The binder covers a surface of the FCP1 homology domain-containing protein from Methanohalobium evestigatum that has three parts: a hydrophobic helical face, an adjoining cluster of aspartates, and a loop rich in charged side chains. The binder is a minibinder of 87 residues. Every structure here is a computed model of the pair, and every binding outcome is a prediction drawn from such a model.

Target sequence: MHVFDLDDTLATPNKEIDRKHYFMTIDHLEPIPSMVELFNDIKSRHPTMILTTRHPDLKKEIMDKFNCEVECRNFCLTWDKIFEALRTDDNLKDFMLQMVSWKTGVLNQLADNYQTVIFYDDLVHRYETSRLKNNIYLKKPLHIVDGKQPIFLKTKDKISSDK

Starting binder sequence: MKIKMSVEELKAFLAQDSDDDVISDEELEEAAEETGDPNLIALNRYLDNEDFSSFRRLFASLLDQGTFSNLVVAKNLFHRFLRLIFR

Computed backbone of the complex, before any changes:
């Protein structure tokens, strides 16, 4: 199973598009060419999904844009919660941990059902590998590594293939 | 006439999802420096270093005092912060 984050992994905001609602649409998101090429190649050969903290109302729009199964966040984010997170260092820490912990939980659940799970996220450093099952592999997106196609490290060759 | 912005009005401005006052992340460092405000410059530097704790402390202090010297730059720094922590 290959799992891709959306923001700054598969797509990034187009700076030239004027828009009303940054968080409630994806019309402004421009696909990152190297990552979308990789994503489409992998999707043609392996189980693939997108995992994102984007609002659940965007699920269909993301599915239509990327032609892929999508898991959006299952917890509520409000402006009141965002401003509450700003009040103390502990509140911010807990707020950020909630998002990482949710993705960690989804990845561990997938790891029970697949031989190998590969997760592509620009923020792989936020994840504690001790909290992930041993068949989960974290990868940085291509545009973060060097702007080139990654040399696929075959020492991590536990990728499930479906013939 | 003086229009006094309350903390709640300032929060409402910061929460506006509008493209009219968008500064790109590439331009935001220069925009912060052009304000001459060391607080806005520091906020941008905290984001570049992913020092979200320091960002939170300074931003929350400025929000509570209602003392942003440039609301458009402050909003763009806040939105960049949100994009970095929501990913």
């Amino acid at each position: 199973m290959h799992v891709f984050d959306l923001d700054d992994t598969l797509a990034t905001p187009n700076k030239e598009i004027d828009r009303k609602h940054y968080f409630m649409t994806i019309d402004h998101l421009e696909p990152i060419p190297s990552m979308v090429e990789l994503f489409n190649d992998i999707k043609s050969r392996h189980p693939t999904m997108i995992l994102t903290t984007r609002h659940p109302d965007l699920k269909k729009e993301i599915m239509d844009k990327f032609n892929c199964e999508v898991e959006c966040r299952n917890f509520c984010l409000t402006w009141d919660k965002i401003f509450e997170a700003l009040r103390t260092d502990d509140n911010l820490k807990d707020f950020m941990l909630q998002m990482v912990s949710w993705k960690t939980g989804v990845l561990n659940q997938l790891a029970d059902n697949y031989q190998t799970v590969i997760f592509y996220d620009d923020l792989v450093h936020r994840y504690e590998t001790s909290r992930l099952k041993n068949n989960i592999y974290l990868k940085k997106p291509l545009h973060i590594v060097d702007g080139k196609q990654p040399i696929f490290l075959k020492t991590k060759d536990k990728i499930s293939s479906d013939k | 006439m003086k229009i006094k912005m309350s903390v709640e009005e300032l929060k409402a401005f910061l929460a506006q999802d509008s493209d009219d006052d968008v500064i790109s992340d590439e331009e935001l460092e220069e925009a912060a420096e052009e304000t001459g405000d060391p607080n806005l410059i520091a906020l941008n530097r905290y984001l570049d270093n992913e020092d979200f704790s320091s960002f939170r402390r300074l931003f929350a202090s400025l929000l509570d005092q209602g003392t942003f010297s440039n609301l458009v730059v402050a909003k763009n720094l806040f939105h960049r912060f949100l994009r970095l922590i929501f990913r």

In the starting design, which is the first baseline, binder helices 1, 4 and 5 lie against the hydrophobic face, and the C-terminal arginine reaches the aspartates. Each variant is built on the current baseline and compared with it.

The first variant is D25E, at a helix 2 position with no persistent target contact. The change is predicted to be tolerated. The longer side chain comes near target D18, a like charge, at no apparent cost, and the baseline stays.

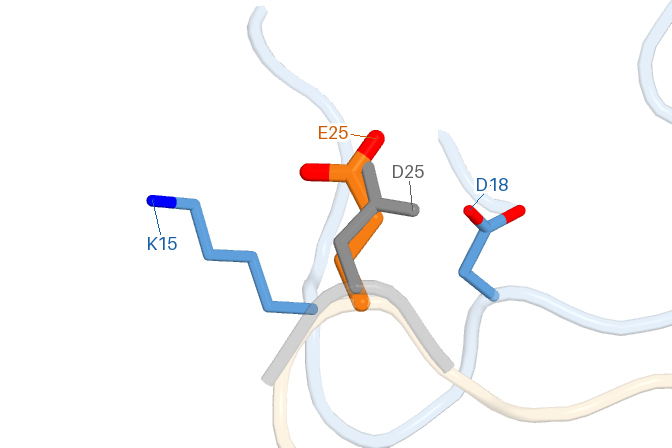
D25E near target K15 and D18, with the old binder overlaid on the new pose; in close-ups the old side chain is gray, the new one orange and target residues blue. Dashes in these pictures mark polar contacts in a single prediction; the discussion ignores those that don't recur across predictions.

The next variant combines S18D, R56K and F86W. Binder S18 has no lasting contact. R56, in helix 4, hydrogen bonds to the backbone of target L86 and R87, forms a salt bridge with D89 and lies against L86, T88 and L92. F86, in helix 5, sits among target F23, L77, F95 and M99. The variant is a poorer predicted binder and is dropped. Position 18 stays free, K56 keeps the salt bridge but loses the backbone hydrogen bonds, and W86 trades target F95 for I82. Lysine's lack of a guanidinium group or tryptophan's bulk could each be responsible.

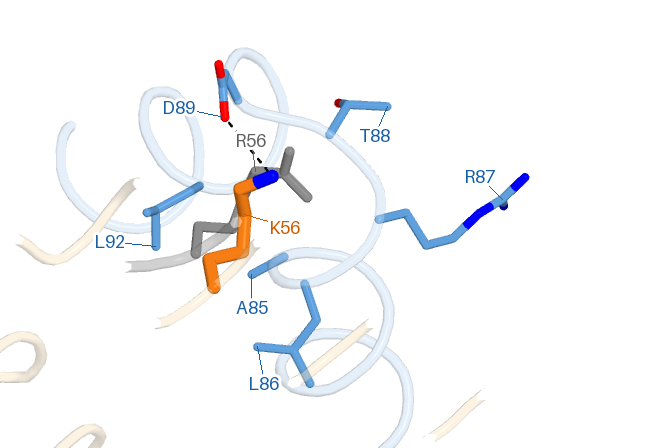
R56K with target A85, L86, R87, T88, D89 and L92.

F86M alone replaces that same phenylalanine, whose backbone also hydrogen bonds to target T53. This is computed to be favorable and becomes the baseline. M86 keeps target F23, F95 and the T53 bond, though it touches fewer residues overall, and binder R87 gains contact with target D7. A flexible hydrophobic chain may fit here more easily than a rigid ring, letting the C-terminus settle beside the aspartates.

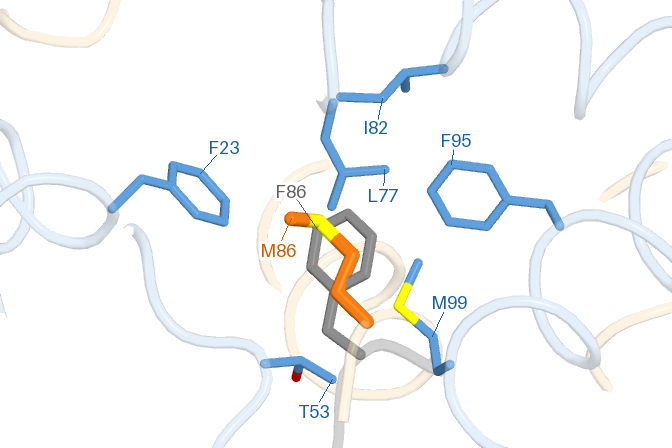
F86M with target F23, T53, L77, I82, F95 and M99.

V22A shortens a binder loop residue that rests on target R19. The predicted effect is neutral, so the baseline keeps valine. A22 only grazes target D18, which suggests the R19 contact contributes little.

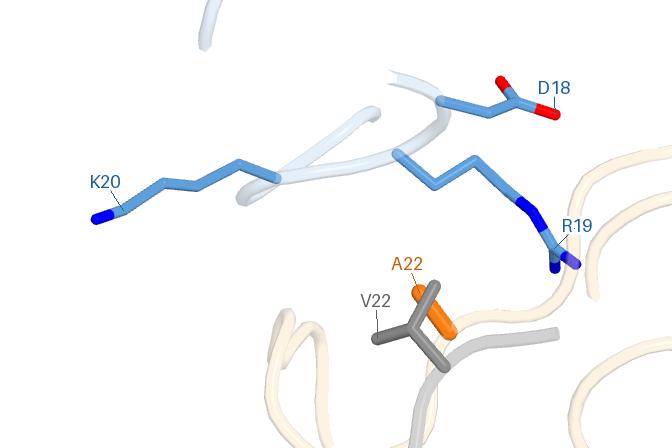
V22A with target D18, R19 and K20.

V22E, F78N and R80W come together. Binder V22 touches target R19, R80 has no stable partner, and F78 in helix 5 nestles against target W79, I82, F83 and L86. The combination is predicted to be severely damaging and is discarded. The binder shifts on the target, N78 touches only target Y22, and neither E22 nor W80 finds a partner. Binder A15 and L82 lose target W79, while K11 gains a salt bridge with target D80. Swapping a central aromatic ring for a small polar group is the likeliest cause, though it is not tested alone.

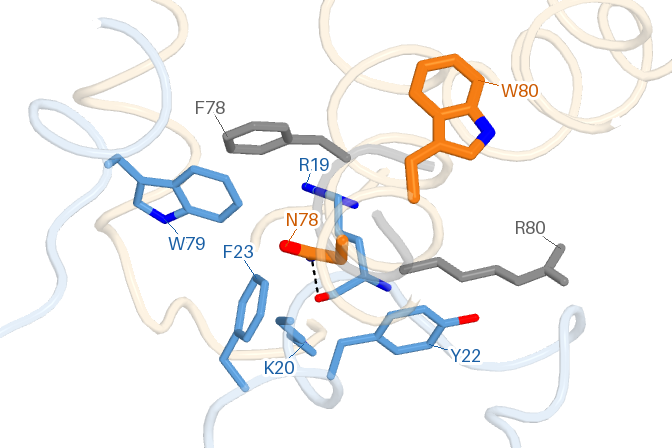
F78N and R80W with target R19, K20, Y22, F23 and W79, the old binder overlaid on the new pose.

E26D shortens a helix 2 side chain that lies against target K15. The variant is neither a better nor a poorer predicted binder and is not kept. D26 retains both the charge and the contact, so either length seems to serve.

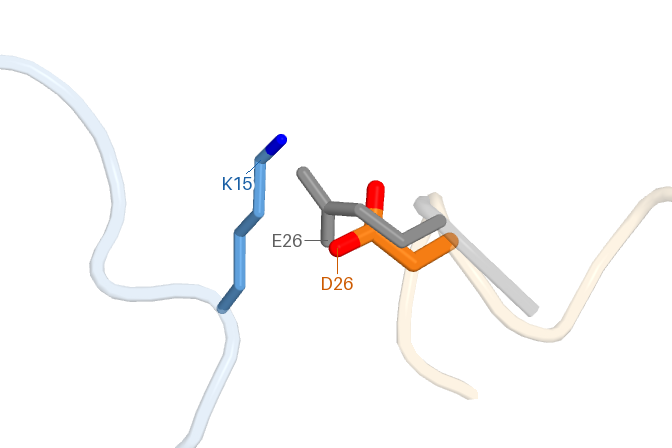
E26D with target K15.

D19Q removes the charge from a binder loop residue that just brushes target K20. It is predicted to be tolerated, and the baseline stands. Q19 hydrogen bonds to target D18 and lies against D18 and K20. Water may compete too well at this polar edge for the bond to pay.

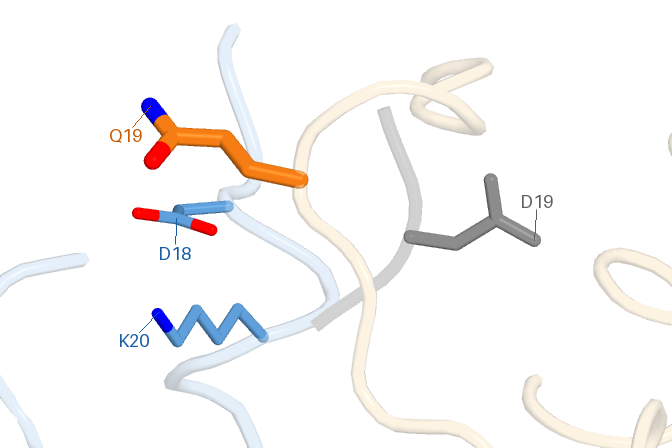
D19Q with target D18 and K20, the old binder overlaid on the new pose.

S18N alters the neighboring serine, which in this baseline skims target H21. The computed outcome is unchanged, and serine stays. N18 holds no contact, so little appears to depend on that touch.

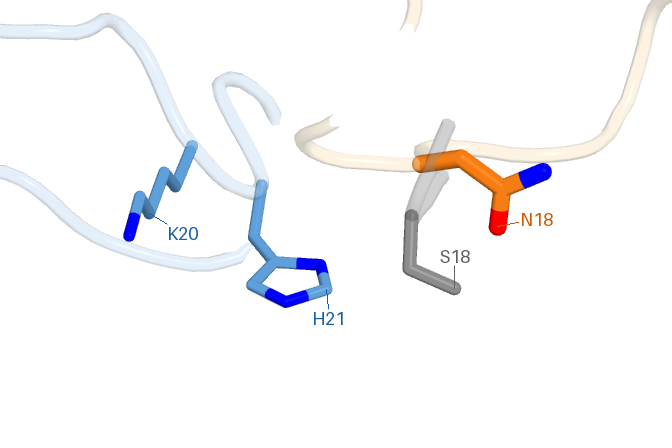
S18N with target K20 and H21.

D19E, D25E and E26D change the lengths of three acidic side chains. Binder D19 is marginally in contact with target K20, D25 is free, and E26 meets target K15. The set is predicted to be tolerated but is not adopted. E19 lies against target K20 and hydrogen bonds to H21, E25 brushes P13 and R19, and D26 keeps K15. With every charge preserved, these may be roughly equivalent arrangements.

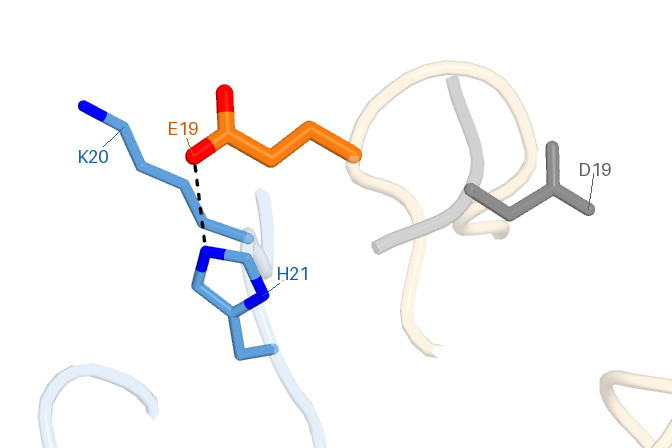
D19E with target K20 and H21, the old binder overlaid on the new pose.

V22I enlarges the valine resting on target R19. This is computed to be neutral, leaving the baseline as it is. I22 spreads across target D18, R19 and K20, but this charged loop probably offers little hydrophobic surface to bury.

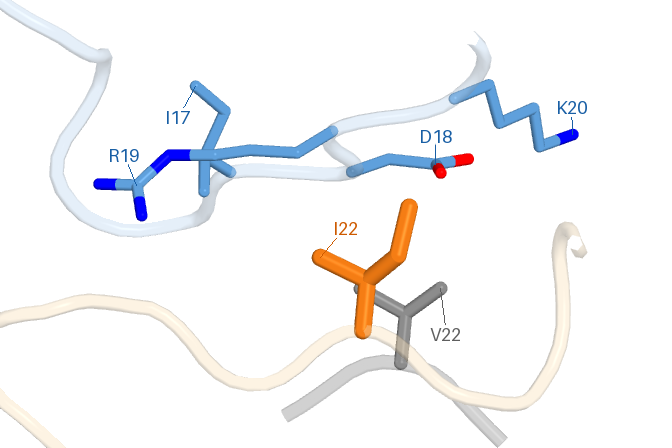
V22I with target I17, D18, R19 and K20.

S24D puts a negative charge on a binder loop position that touches target K15. Predicted binding holds about level, and the change is set aside. D24 ends up near the like charge of target D18 and does not pair with the lysine, with no evident penalty.

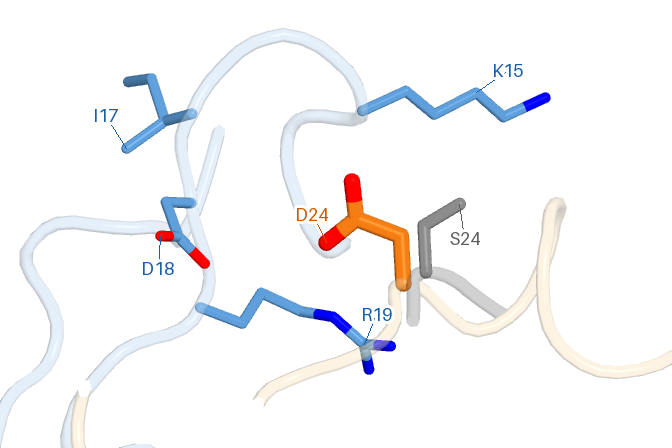
S24D with target K15, I17, D18 and R19.

Another variant carries D17N, E26K and R87P. Binder D17 touches target H21 and E26 touches K15. The terminal R87 forms salt bridges with target D8 and D122 and contacts D7 and L123. The variant is computed to be unfavorable and is dropped. N17 keeps H21, while K26 scarcely reaches K15. P87 contacts target M99 and L123 and takes over the T53 backbone bond from binder M86, but the aspartate salt bridges are gone. Their loss plausibly outweighs a new bridge from binder E50 to target R126, although the charge reversal at 26 may also count.

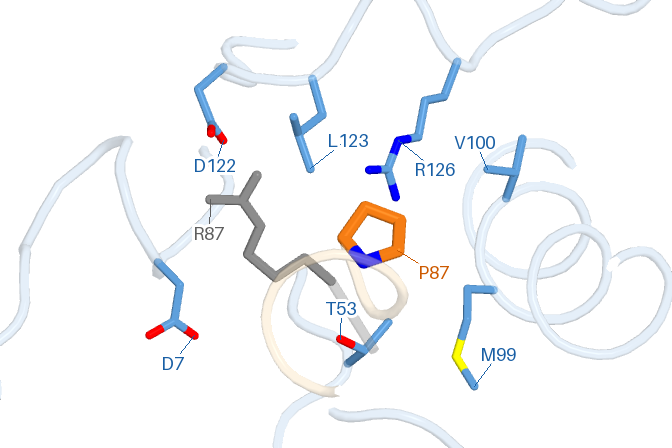
R87P with target D7, T53, M99, V100, D122, L123 and R126.

V22A returns alongside A60L and L82A. Binder V22 rests on target R19, A60 in helix 4 hardly reaches target L86, and L82 in helix 5 contacts target F23, W79 and I82. The combination is predicted to be advantageous and becomes the baseline. A22 grazes target D18, L60 lies against target R87, and A82 keeps W79 and I82. Binder H79 now meets target W79, I85 reaches L92, and E50 pairs with R126. Since V22A alone was neutral, the gain probably involves the other changes, which are not separated. Leucine may fill a gap at 60, while alanine may let helix 5 seat more snugly.

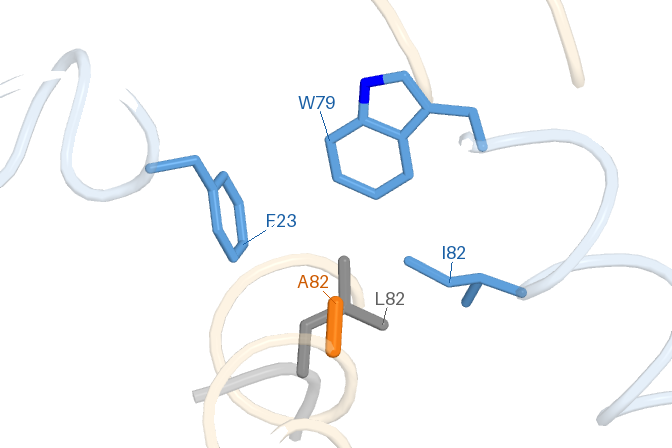
L82A with target F23, W79 and I82.

K11Y, S53M and R56Y follow. Binder K11 in helix 1 lies on target F83, S53 skims target D89 and L92, and R56 holds its backbone hydrogen bonds and D89 salt bridge. This is a much poorer predicted binder and is discarded. Y11 keeps F83, and M53 contacts target D89, L92 and K93. Y56 covers the same residues as arginine but loses the hydrogen bonds and the salt bridge, while binder F59 and L60 lose target L86 and R87. Both variants that replace R56 fare worse, which points to its polar bonds, though each carries other changes.

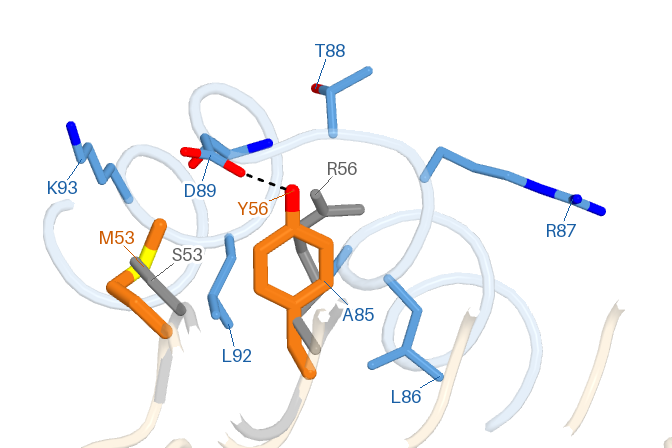
R56Y and S53M with target A85, L86, R87, T88, D89, L92 and K93.

D19E, D25E and E26D are tried on the new baseline, where binder D19 touches target K20 near D18, D25 forms a salt bridge with R19, and E26 meets K15. Again they are predicted to be tolerated and are not kept. E19 only brushes K20, E25 preserves its bridge, and D26 gains one with K15. Binder R83 pairs with target D8 as E50 loses R126, so gains and losses may cancel.

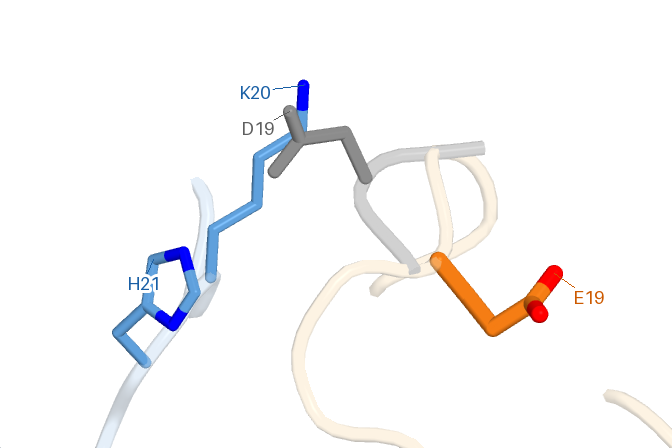
D19E with target K20 and H21.

S18W places a large ring where serine now grazes target K20. It is computed to make no real difference, and serine remains. W18 lies along target R19 and K20, flexible side chains that probably make a poor seat for it.

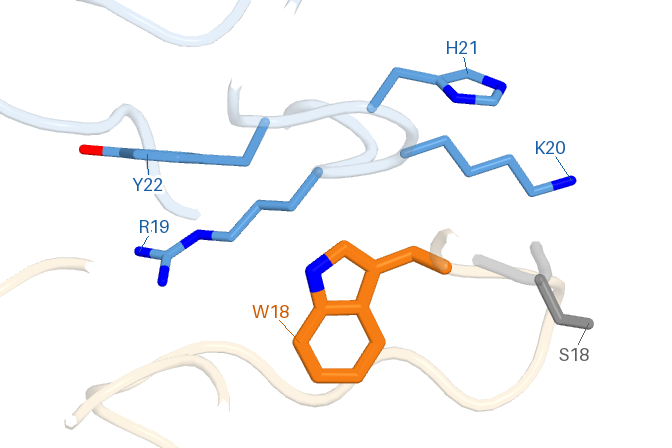
S18W with target R19, K20, H21 and Y22.

F59Y adds a hydroxyl to a helix 4 ring that sits against target L86. The change is predicted to be tolerated and is not adopted. Y59 keeps that contact, while binder L63 gains target F83 and F81 gains I82. The hydroxyl finds no target hydrogen bond, so the ring likely does the work in both forms.

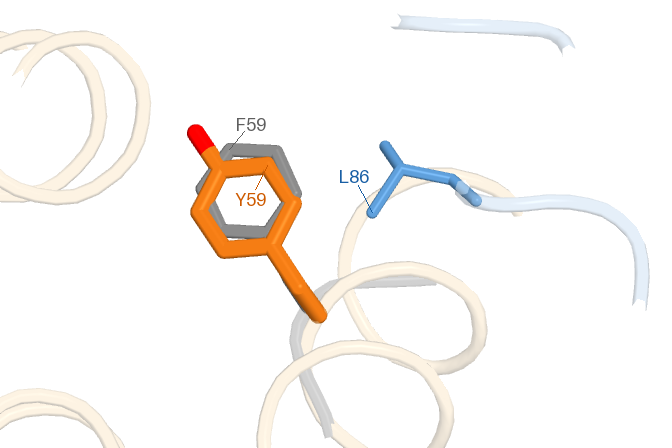
F59Y with target L86.

The best design overall carries V22A, A60L, L82A and F86M. It is a far better predicted binder than the start, and its interface is modeled with confidence.

Final binder sequence: MKIKMSVEELKAFLAQDSDDDAISDEELEEAAEETGDPNLIALNRYLDNEDFSSFRRLFLSLLDQGTFSNLVVAKNLFHRFARLIMR

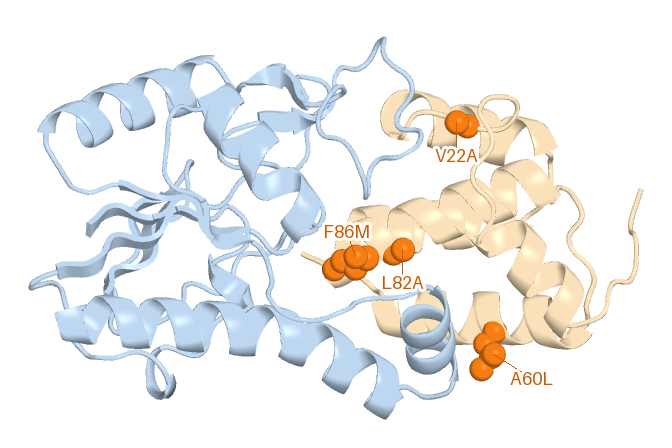
The whole final complex, with the target pale blue, the binder pale orange and the side chains that differ from the start as orange spheres.

The predictions favor a well-fitted hydrophobic core. Binder F78 covers target W79, I82, F83 and L86, supported by L14, F52, F59, F81 and I85 on the same face. Methionine is preferred to phenylalanine at 86, beside target F23 and F95, and leucine at 60 is favored in combination with alanine at 82. Two arginines appear to anchor this core: binder R56 engages target D89 and the nearby backbone, and binder R87 pairs with target D5, D8 and D122.

The models argue against replacing either arginine or making position 78 small and polar, although that evidence comes from combined changes. Binder positions 18, 19, 22 and 24 to 26, facing the target's charged loop, accept various substitutions, but extra contacts there bring no predicted gain on their own.